Nanobody variants against 60S ribosomal protein L14

The target is L14, a protein of the large subunit of the eukaryotic ribosome. The site in question is largely helical, with short stretches of strand and loop alongside, and the binder is a 121-residue nanobody.

Target sequence: MGFTRFVEVGRVVLINFGPDAGKLATIIDIVDGKRVLIDGPQSVTGIHRQVIGLRRVALTDIVVQKLPRNATQKNLLKAWTEQNTLESWKATAWAKKIQAKTARANLSDFDRFQVMVAKKQRSKIISDKLAQLA

Starting nanobody: DVQLVESGGGLVQPGGSLRLSCAASGFDFEYYYMGWFRQAPGKEREFIGTINFNGGRKWYAVSEKGRFTISRDNSKNTLYLQMNSLRPEDTAVYYCARVFPGFYDGDADYWGQGTLVTVSS

Predicted complex (target, then binder):
Amino acid sequence: MGFTRFVEVGRVVLINFGPDAGKLATIIDIVDGKRVLIDGPQSVTGIHRQVIGLRRVALTDIVVQKLPRNATQKNLLKAWTEQNTLESWKATAWAKKIQAKTARANLSDFDRFQVMVAKKQRSKIISDKLAQLA
Amino acid sequence: DVQLVESGGGLVQPGGSLRLSCAASGFDFEYYYMGWFRQAPGKEREFIGTINFNGGRKWYAVSEKGRFTISRDNSKNTLYLQMNSLRPEDTAVYYCARVFPGFYDGDADYWGQGTLVTVSS
Repeated sequence: MGFTRFVEVGRVVLINFGPDAGKLATIIDIVDGKRVLIDGPQSVTGIHRQVIGLRRVALTDIVVQKLPRNATQKNLLKAWTEQNTLESWKATAWAKKIQAKTARANLSDFDRFQVMVAKKQRSKIISDKLAQLA
Repeated sequence: DVQLVESGGGLVQPGGSLRLSCAASGFDFEYYYMGWFRQAPGKEREFIGTINFNGGRKWYAVSEKGRFTISRDNSKNTLYLQMNSLRPEDTAVYYCARVFPGFYDGDADYWGQGTLVTVSS
């Protein structure tokens, strides 16, 4: 039962597991006692609107105030901007630790970024990287 | 398909100014944060700064010291970098990118091909 205390619309959460681990999202609706609807907003964090189990997120101290249920992505983005939500997160020690750790890990990721972009365009960059490892 | 195309690079004398442009297509530009990066020969890619979706908020790397200004024109789907008081160490390929600052400052999913800026006499 980890944190069964109140979760709420507007609560900013950090994703703990999977390919999106370390990314922020905002609770925009409560589905039931175990699940919430989140949106990054997608344009800020890369997290598309989706249902997620509460066990897969960590609650932050940051709450977007006065956010209506099921706010549109546009209105969520506006609320984040007006309330300085991103800046509030980046000022935390938790965020600074993630930033420093991720920046060091990603010094070599420029090549991986090129592969991801080409993969979206169905290119052969992955084959070239594998040849480089041989 | 998302495309980002930088332009405006070239040769400029020390102390000069240059304005780079980044034309965006294939996505709803006005809903995304955008960023500028650069890479000098033989060096790692360096973060320059980020601008929010409507241009109301801007973040710069400390190393820029106020010489660079990011702006955008959402009606033209264009991102800009105004560079002033240029120095030889500003010589680099400059990249625009679509960024997601809700993870880390360098988090981007699309990059342009870059535009070369050379600062020399």

All structures and binding outcomes here are computed, not measured. Residues are numbered sequentially along each chain, not by an antibody scheme.

In the starting model, the binder's CDR1 and the first part of CDR3 meet the target segment from Gln42 to Gly46. CDR2 lies against target Leu77, Thr81, Asn84 and Glu87, while CDR3 continues toward target Lys23, Lys90, Gln99, Thr102 and Asn106. The framework touches target Leu107, Phe110 and Phe113. Each mutant is built on and compared with the current lead, initially this starting design.

1. F53Y/F103Y is predicted to enhance affinity. Binder residue 53, in CDR2, rests on target Leu77 and Thr81 with either ring. In CDR3, Tyr103 keeps the phenylalanine's contacts with target Gly22, Lys23 and Thr102 and also reaches Ile98. Both changes preserve aromatic packing while adding a hydroxyl, which may suit these partly polar surfaces, but their contributions cannot be separated. Both are carried forward.

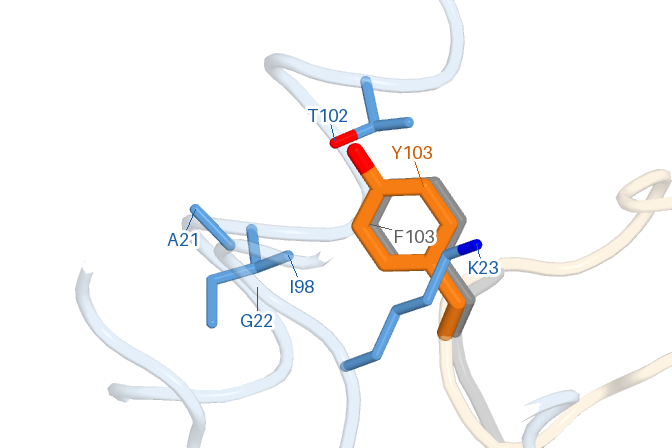
F103Y beside target Gly22, Lys23, Ile98 and Thr102, with the old side chain in gray, the new one in orange and target residues in blue. Each close-up shows one of several predicted models, with close polar atoms joined by dashes; the text goes by what most predictions agree on, which may be fewer bonds.

2. Predicted binding after Y104R/D105G is far worse than that of the current lead. In the lead, binder Tyr104 lies along target Gln99, Thr102, Ala103 and Asn106, hydrogen bonding to the last. Binder Asp105 forms a salt bridge with target Lys90 and a backbone hydrogen bond to Gln99. The mutant cannot be placed reliably, so we can only infer that losing the ring and making the loop more positive near a lysine is a poor combination.

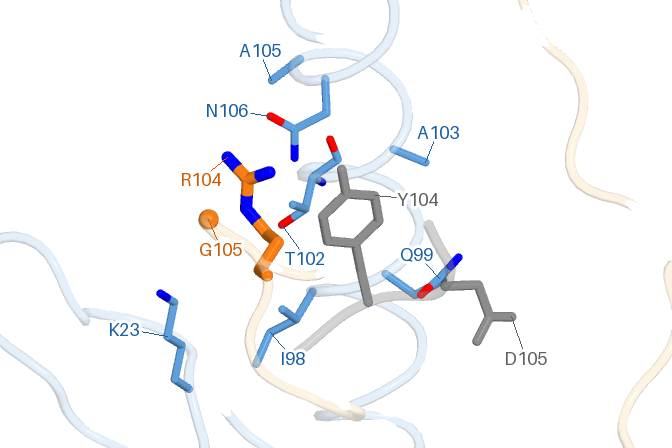
Y104R/D105G laid onto the lead's pose, near target Gln99, Thr102, Ala103 and Asn106.

3. F100M/Y104R, when placed in the current lead, shifts modelled binding sharply for the worse. Binder Phe100 normally covers target Ser43 through Gly46, while Tyr104 sits on the helix bearing target Thr102. With both rings exchanged for flexible chains, no dependable pose emerges. Methionine is hydrophobic but lacks a flat face, though the arginine, shared with the previous mutant, could equally be responsible.

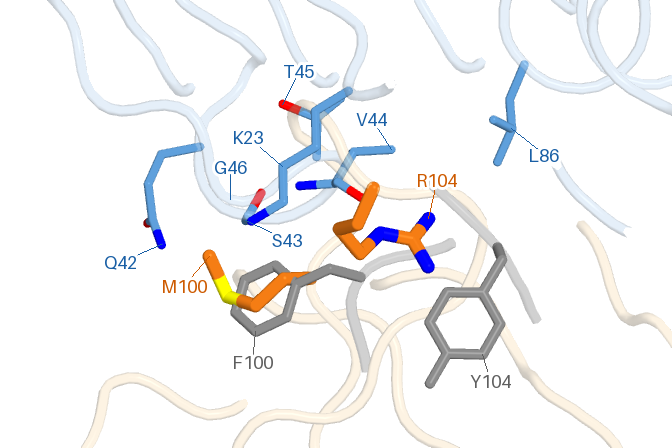
F100M/Y104R superimposed on the lead's pose, with target Lys23, Gln42 through Gly46 and Leu86.

4. If F100N/P101A were made, binding would be expected to suffer badly. Next to the Phe100 ring, binder Pro101 nestles against target Val44 and Leu86, and its backbone hydrogen bonds to Lys90. The mutant's position is uncertain. The changes remove nonpolar surface and the proline's backbone restraint together, and either loss could unsettle CDR3.

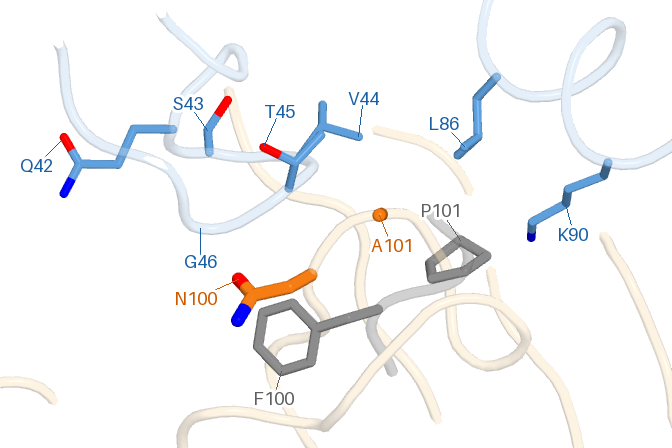
F100N/P101A with target Gln42 through Gly46, Leu86 and Lys90.

5. It would seem from the prediction that E30D leaves affinity higher. Neither glutamate nor aspartate at this CDR1 position makes a lasting target contact, but the neighbouring binder Tyr31 gains packing against target Ser43 and Gln73. The shorter acid may let the loop settle closer, an indirect effect that the contacts do not establish. E30D joins the current lead.

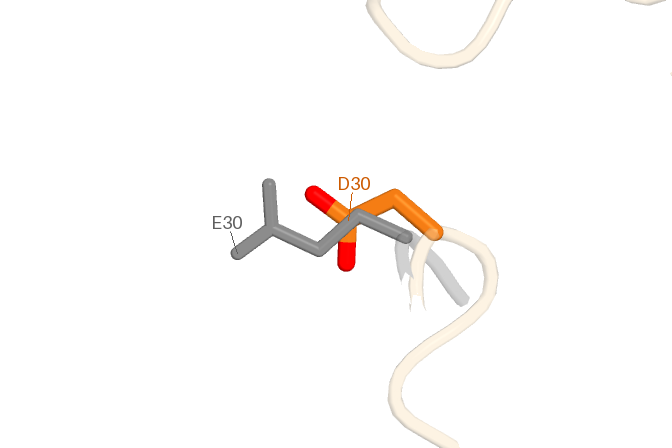
E30D in the binder, with no target residue close enough to be drawn.

6. R57Y/F100Q is computed to be strongly affinity-reducing. In the lead, CDR2 Arg57 hydrogen bonds to target Asn84 and pairs with Glu87, whereas the tyrosine finds no steady partner. Binder Gln100 only grazes the segment that phenylalanine covers. The nanobody shifts, and its Tyr33 comes off target Val44. Losing a charge pair and a hydrophobic face at once plausibly explains the drop.

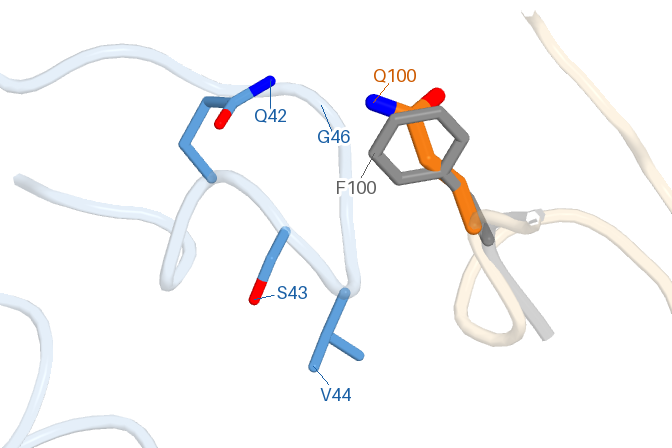
F100Q near target Gln42, Ser43, Val44 and Gly46, with the lead laid onto the mutant's pose.

7. With P101A/G102V, modelled binding is worse than that of the current lead. Binder Val102 retains the glycine's main-chain hydrogen bond with target Val44 and adds packing on Val44, Thr45 and Leu86. Binder Ala101 also bonds to the Val44 backbone, but lacks the proline's packing and its bond to target Lys90. Elsewhere, binder Phe100 loses target Gln42, binder Tyr104 trades target Thr102 for Lys90, and the Asp105 salt bridge breaks. The added bulk apparently does not make up for the rearranged loop.

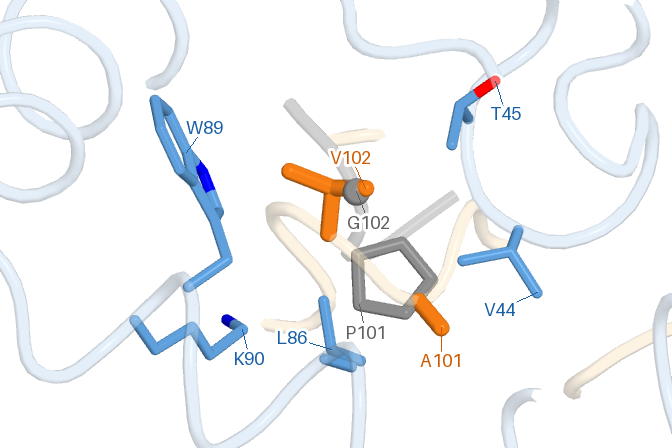
P101A/G102V among target Val44, Thr45, Leu86, Trp89 and Lys90.

8. F100S/Y104N, introduced into the current lead, shifts predicted binding unfavorably. The original rings contact target Gln42 through Gly46 and target Thr102 and Asn106, respectively, while neither small polar replacement holds a contact. The binder moves: its Pro101 slides from target Val44 and Leu86 to Ser43 and Gly46, its Tyr103 picks up Leu86, and its Tyr32 loses packing on Gln42. The loop seems to fill some of the vacated space without recovering the fit.

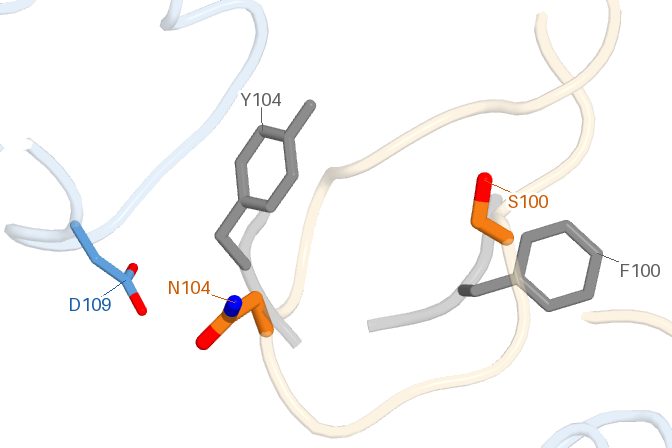
F100S/Y104N with target Asp109, the lead being overlaid on the mutant's pose.

9. Were Y53F/F100N made, binding would be expected to be severely compromised. The lead's Tyr53 contacts target Leu77 and Thr81, as phenylalanine does in the starting design, and its Phe100 spans target Gln42 through Gly46. The mutant yields no trustworthy complex. Suspicion falls mainly on the small, polar Asn100, also present in mutant 4, although it is not tested alone.

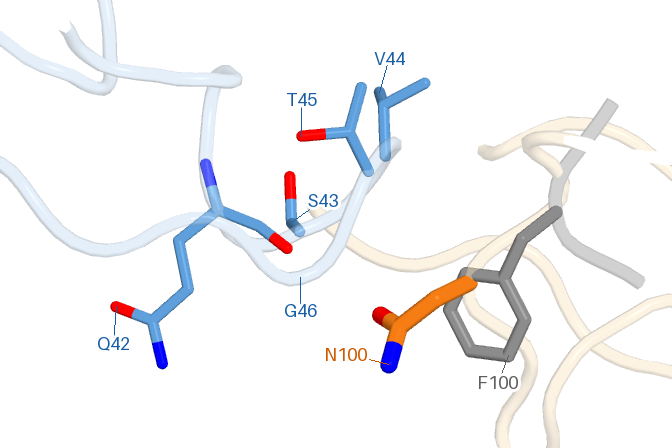
F100N against target Gln42, Ser43, Val44, Thr45 and Gly46.

10. Y32V/P101Q appears to leave computed affinity much lower. Binder Tyr32 ordinarily hydrogen bonds to target Gln42 and leans on Gln42 and Ser43, while Pro101 meets target Val44 and Leu86. Valine cannot supply that side-chain bond, and glutamine brings a polar amide to a nonpolar patch. Either might explain why the binder has no well-defined placement.

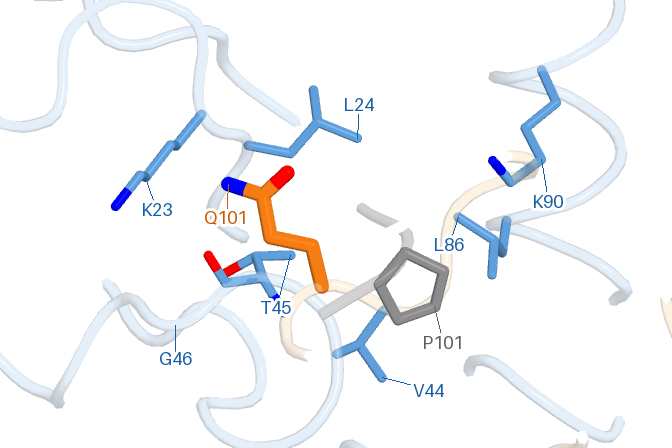
P101Q laid onto the lead's pose, near target Val44, Thr45, Leu86 and Lys90.

11. D107M is predicted to be affinity-neutral. Asp107, in the binder's CDR3, only brushes target Lys23. The methionine reaches target Phe110 in a shifted pose, and framework Phe47 meets target Phe113. These new hydrophobic contacts bring no evident net benefit, so the current lead stays as it is.

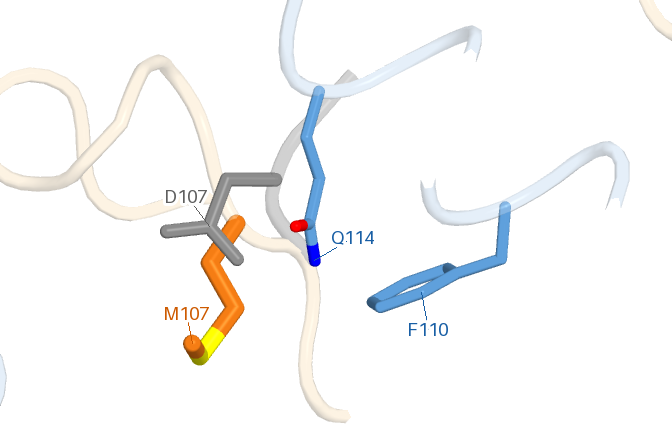
D107M near target Phe110 and Gln114, with the lead superimposed on the mutant's pose.

12. Computed binding after P101Y falls far below that of the current lead. This single change isolates the proline, with its packing on target Val44 and Leu86 and its backbone bond to Lys90. The tyrosine mutant has no convincing docked arrangement. The large ring probably does not fit, or the loop needs proline to hold its shape, or both.

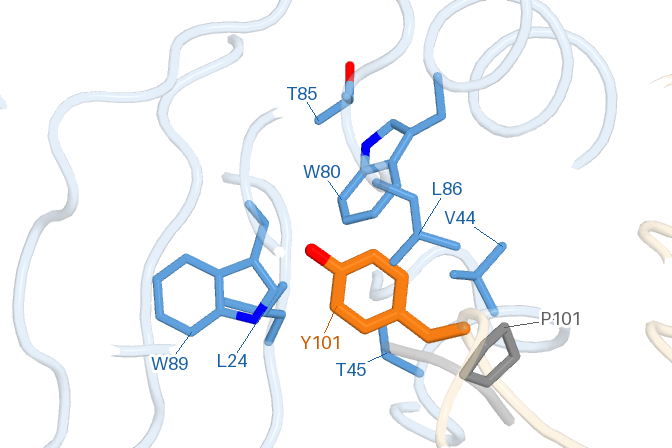
P101Y placed on the lead's pose among target Leu24, Val44, Trp80, Leu86 and Trp89.

13. Y32D/Y103W, placed in the current lead, gives a large unfavorable shift in predicted binding. Aspartate removes the binder ring that lies on target Gln42 and Ser43, and tryptophan enlarges the one beside target Gly22, Lys23, Ile98 and Thr102. Without a reliable pose, lost CDR1 packing cannot be distinguished from possible crowding in CDR3.

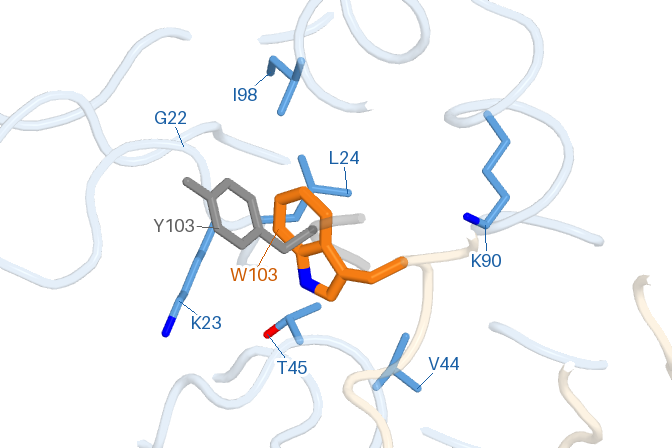
Y103W overlaid on the lead's pose, with target Gly22, Lys23, Leu24, Val44 and Ile98.

14. If P101V/D105Y were made, the expectation is that binding would be greatly impaired. In the lead, both binder positions engage target Lys90, Pro101 through its backbone and Asp105 through its charge. Valine offers target Val44 and Leu86 a nonpolar group but lacks proline's ring, and tyrosine cannot form a salt bridge. The mutant's pose is unresolved, and the result fits a need for proline without proving it.

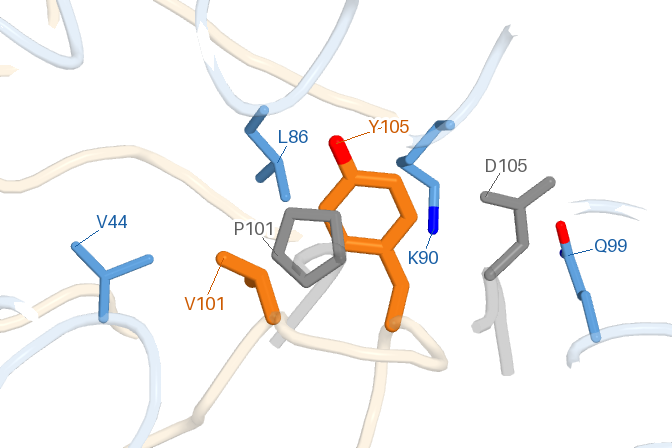
P101V/D105Y beside target Val44, Leu86, Lys90 and Gln99.

15. It would seem that P101S/Y103G leaves predicted affinity far lower. The binder gives up the proline that meets target Val44 and Leu86, along with the ring that touches Gly22, Lys23, Ile98 and Thr102. No credible binding mode remains. Serine and glycine both allow more backbone freedom, so CDR3 may lose its shape as well as contact surface.

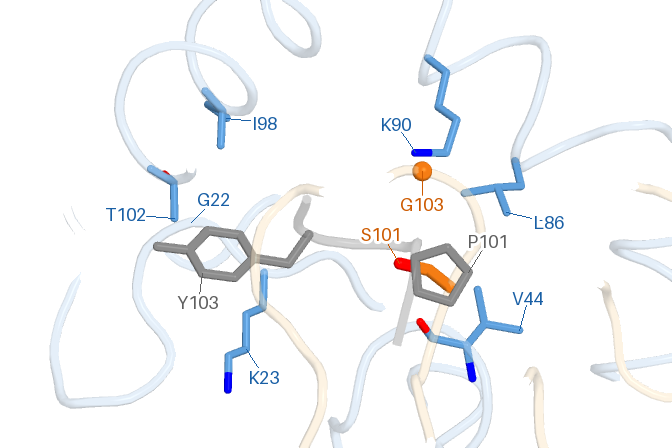
P101S/Y103G laid onto the lead's pose, with target Lys23, Val44, Leu86, Ile98 and Thr102.

16. Y103N/D107M is modelled as affinity-enhancing. Binder Asn103 gives up the tyrosine's packing and only skims target Lys23 and Val44 through Gly46. Binder residue 107 goes from a glancing contact with target Lys23 to no steady partner. The pose shifts, however, and binder Tyr104 gains a hydrogen bond to target Trp89 and packing on Ile98, while binder Asp105 loses its salt bridge to Lys90. Since D107M alone is neutral in the model, the gain probably comes from Y103N or from the pairing, perhaps because a smaller residue lets Tyr104 reseat. Both changes are carried forward.

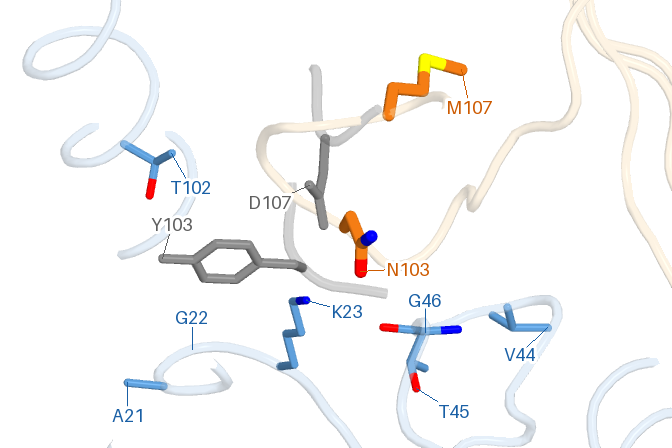
Y103N/D107M with target Gly22, Lys23, Val44, Thr45, Gly46 and Thr102.

17. Predicted binding after Y31R/Y32V is far worse than that of the current lead. In that lead, binder Tyr31 hydrogen bonds to the backbone of target Gln42, bonds through its own backbone to Ser43, and lies against both as well as Gln73, Lys74 and Leu77. Binder Tyr32 also grips Gln42 and Ser43. The mutant cannot be positioned with any certainty. Losing both rings probably strips much of CDR1's hold, and arginine may be unwelcome near target Lys74.

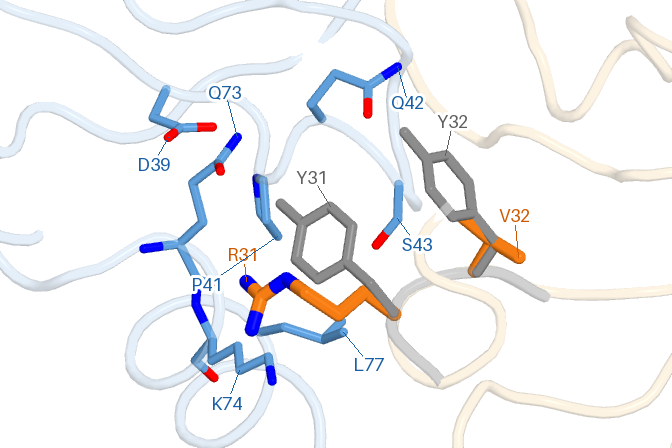
Y31R/Y32V superimposed on the lead's pose, near target Gln42, Ser43, Gln73, Lys74 and Leu77.

The best design overall is mutant 16, which differs from the start by E30D/F53Y/F103N/D107M. Its predicted binding is far better than that of the starting nanobody, and its interface is modelled with confidence.

Final nanobody: DVQLVESGGGLVQPGGSLRLSCAASGFDFDYYYMGWFRQAPGKEREFIGTINYNGGRKWYAVSEKGRFTISRDNSKNTLYLQMNSLRPEDTAVYYCARVFPGNYDGMADYWGQGTLVTVSS

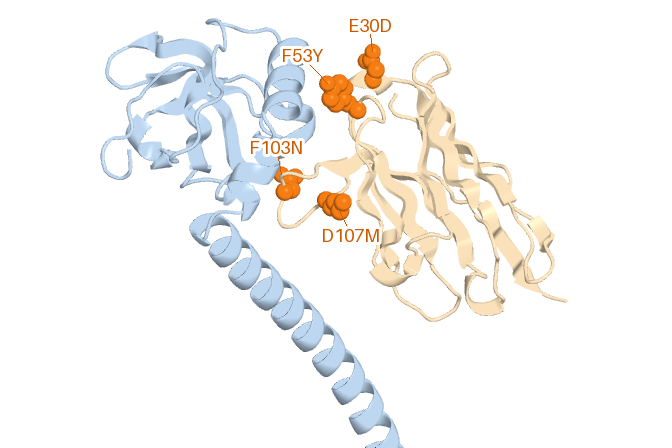
The final complex, with the target in pale blue, the binder in pale orange and side chains that differ from the start as orange spheres.

The predictions favor a binder that surrounds target Gln42 through Gly46 with rings and hydrogen bonds. CDR1 supplies Tyr31, Tyr32 and Tyr33. CDR3 supplies the flat hydrophobic face of Phe100, a compact Pro101 against target Val44 and Leu86, and a main-chain bond from Gly102 to Val44. The evidence is most direct for Pro101, since the others are changed only in pairs or, for Tyr33, not at all.

Around this core, the favored design has Tyr53 on target Leu77 and Thr81, a positive Arg57 opposite target Glu87, and Tyr104 bonding to target Trp89 while lying along Ile98, Gln99 and Thr102. Aspartate is preferred to glutamate at binder position 30. There is more latitude at 103 and 107, where asparagine and methionine work together, and the best model does without the Asp105 salt bridge. The predictions argue against replacing Pro101, and against exchanging the aromatic side chains at 31, 32, 100 and 104 for small, flexible or charged ones.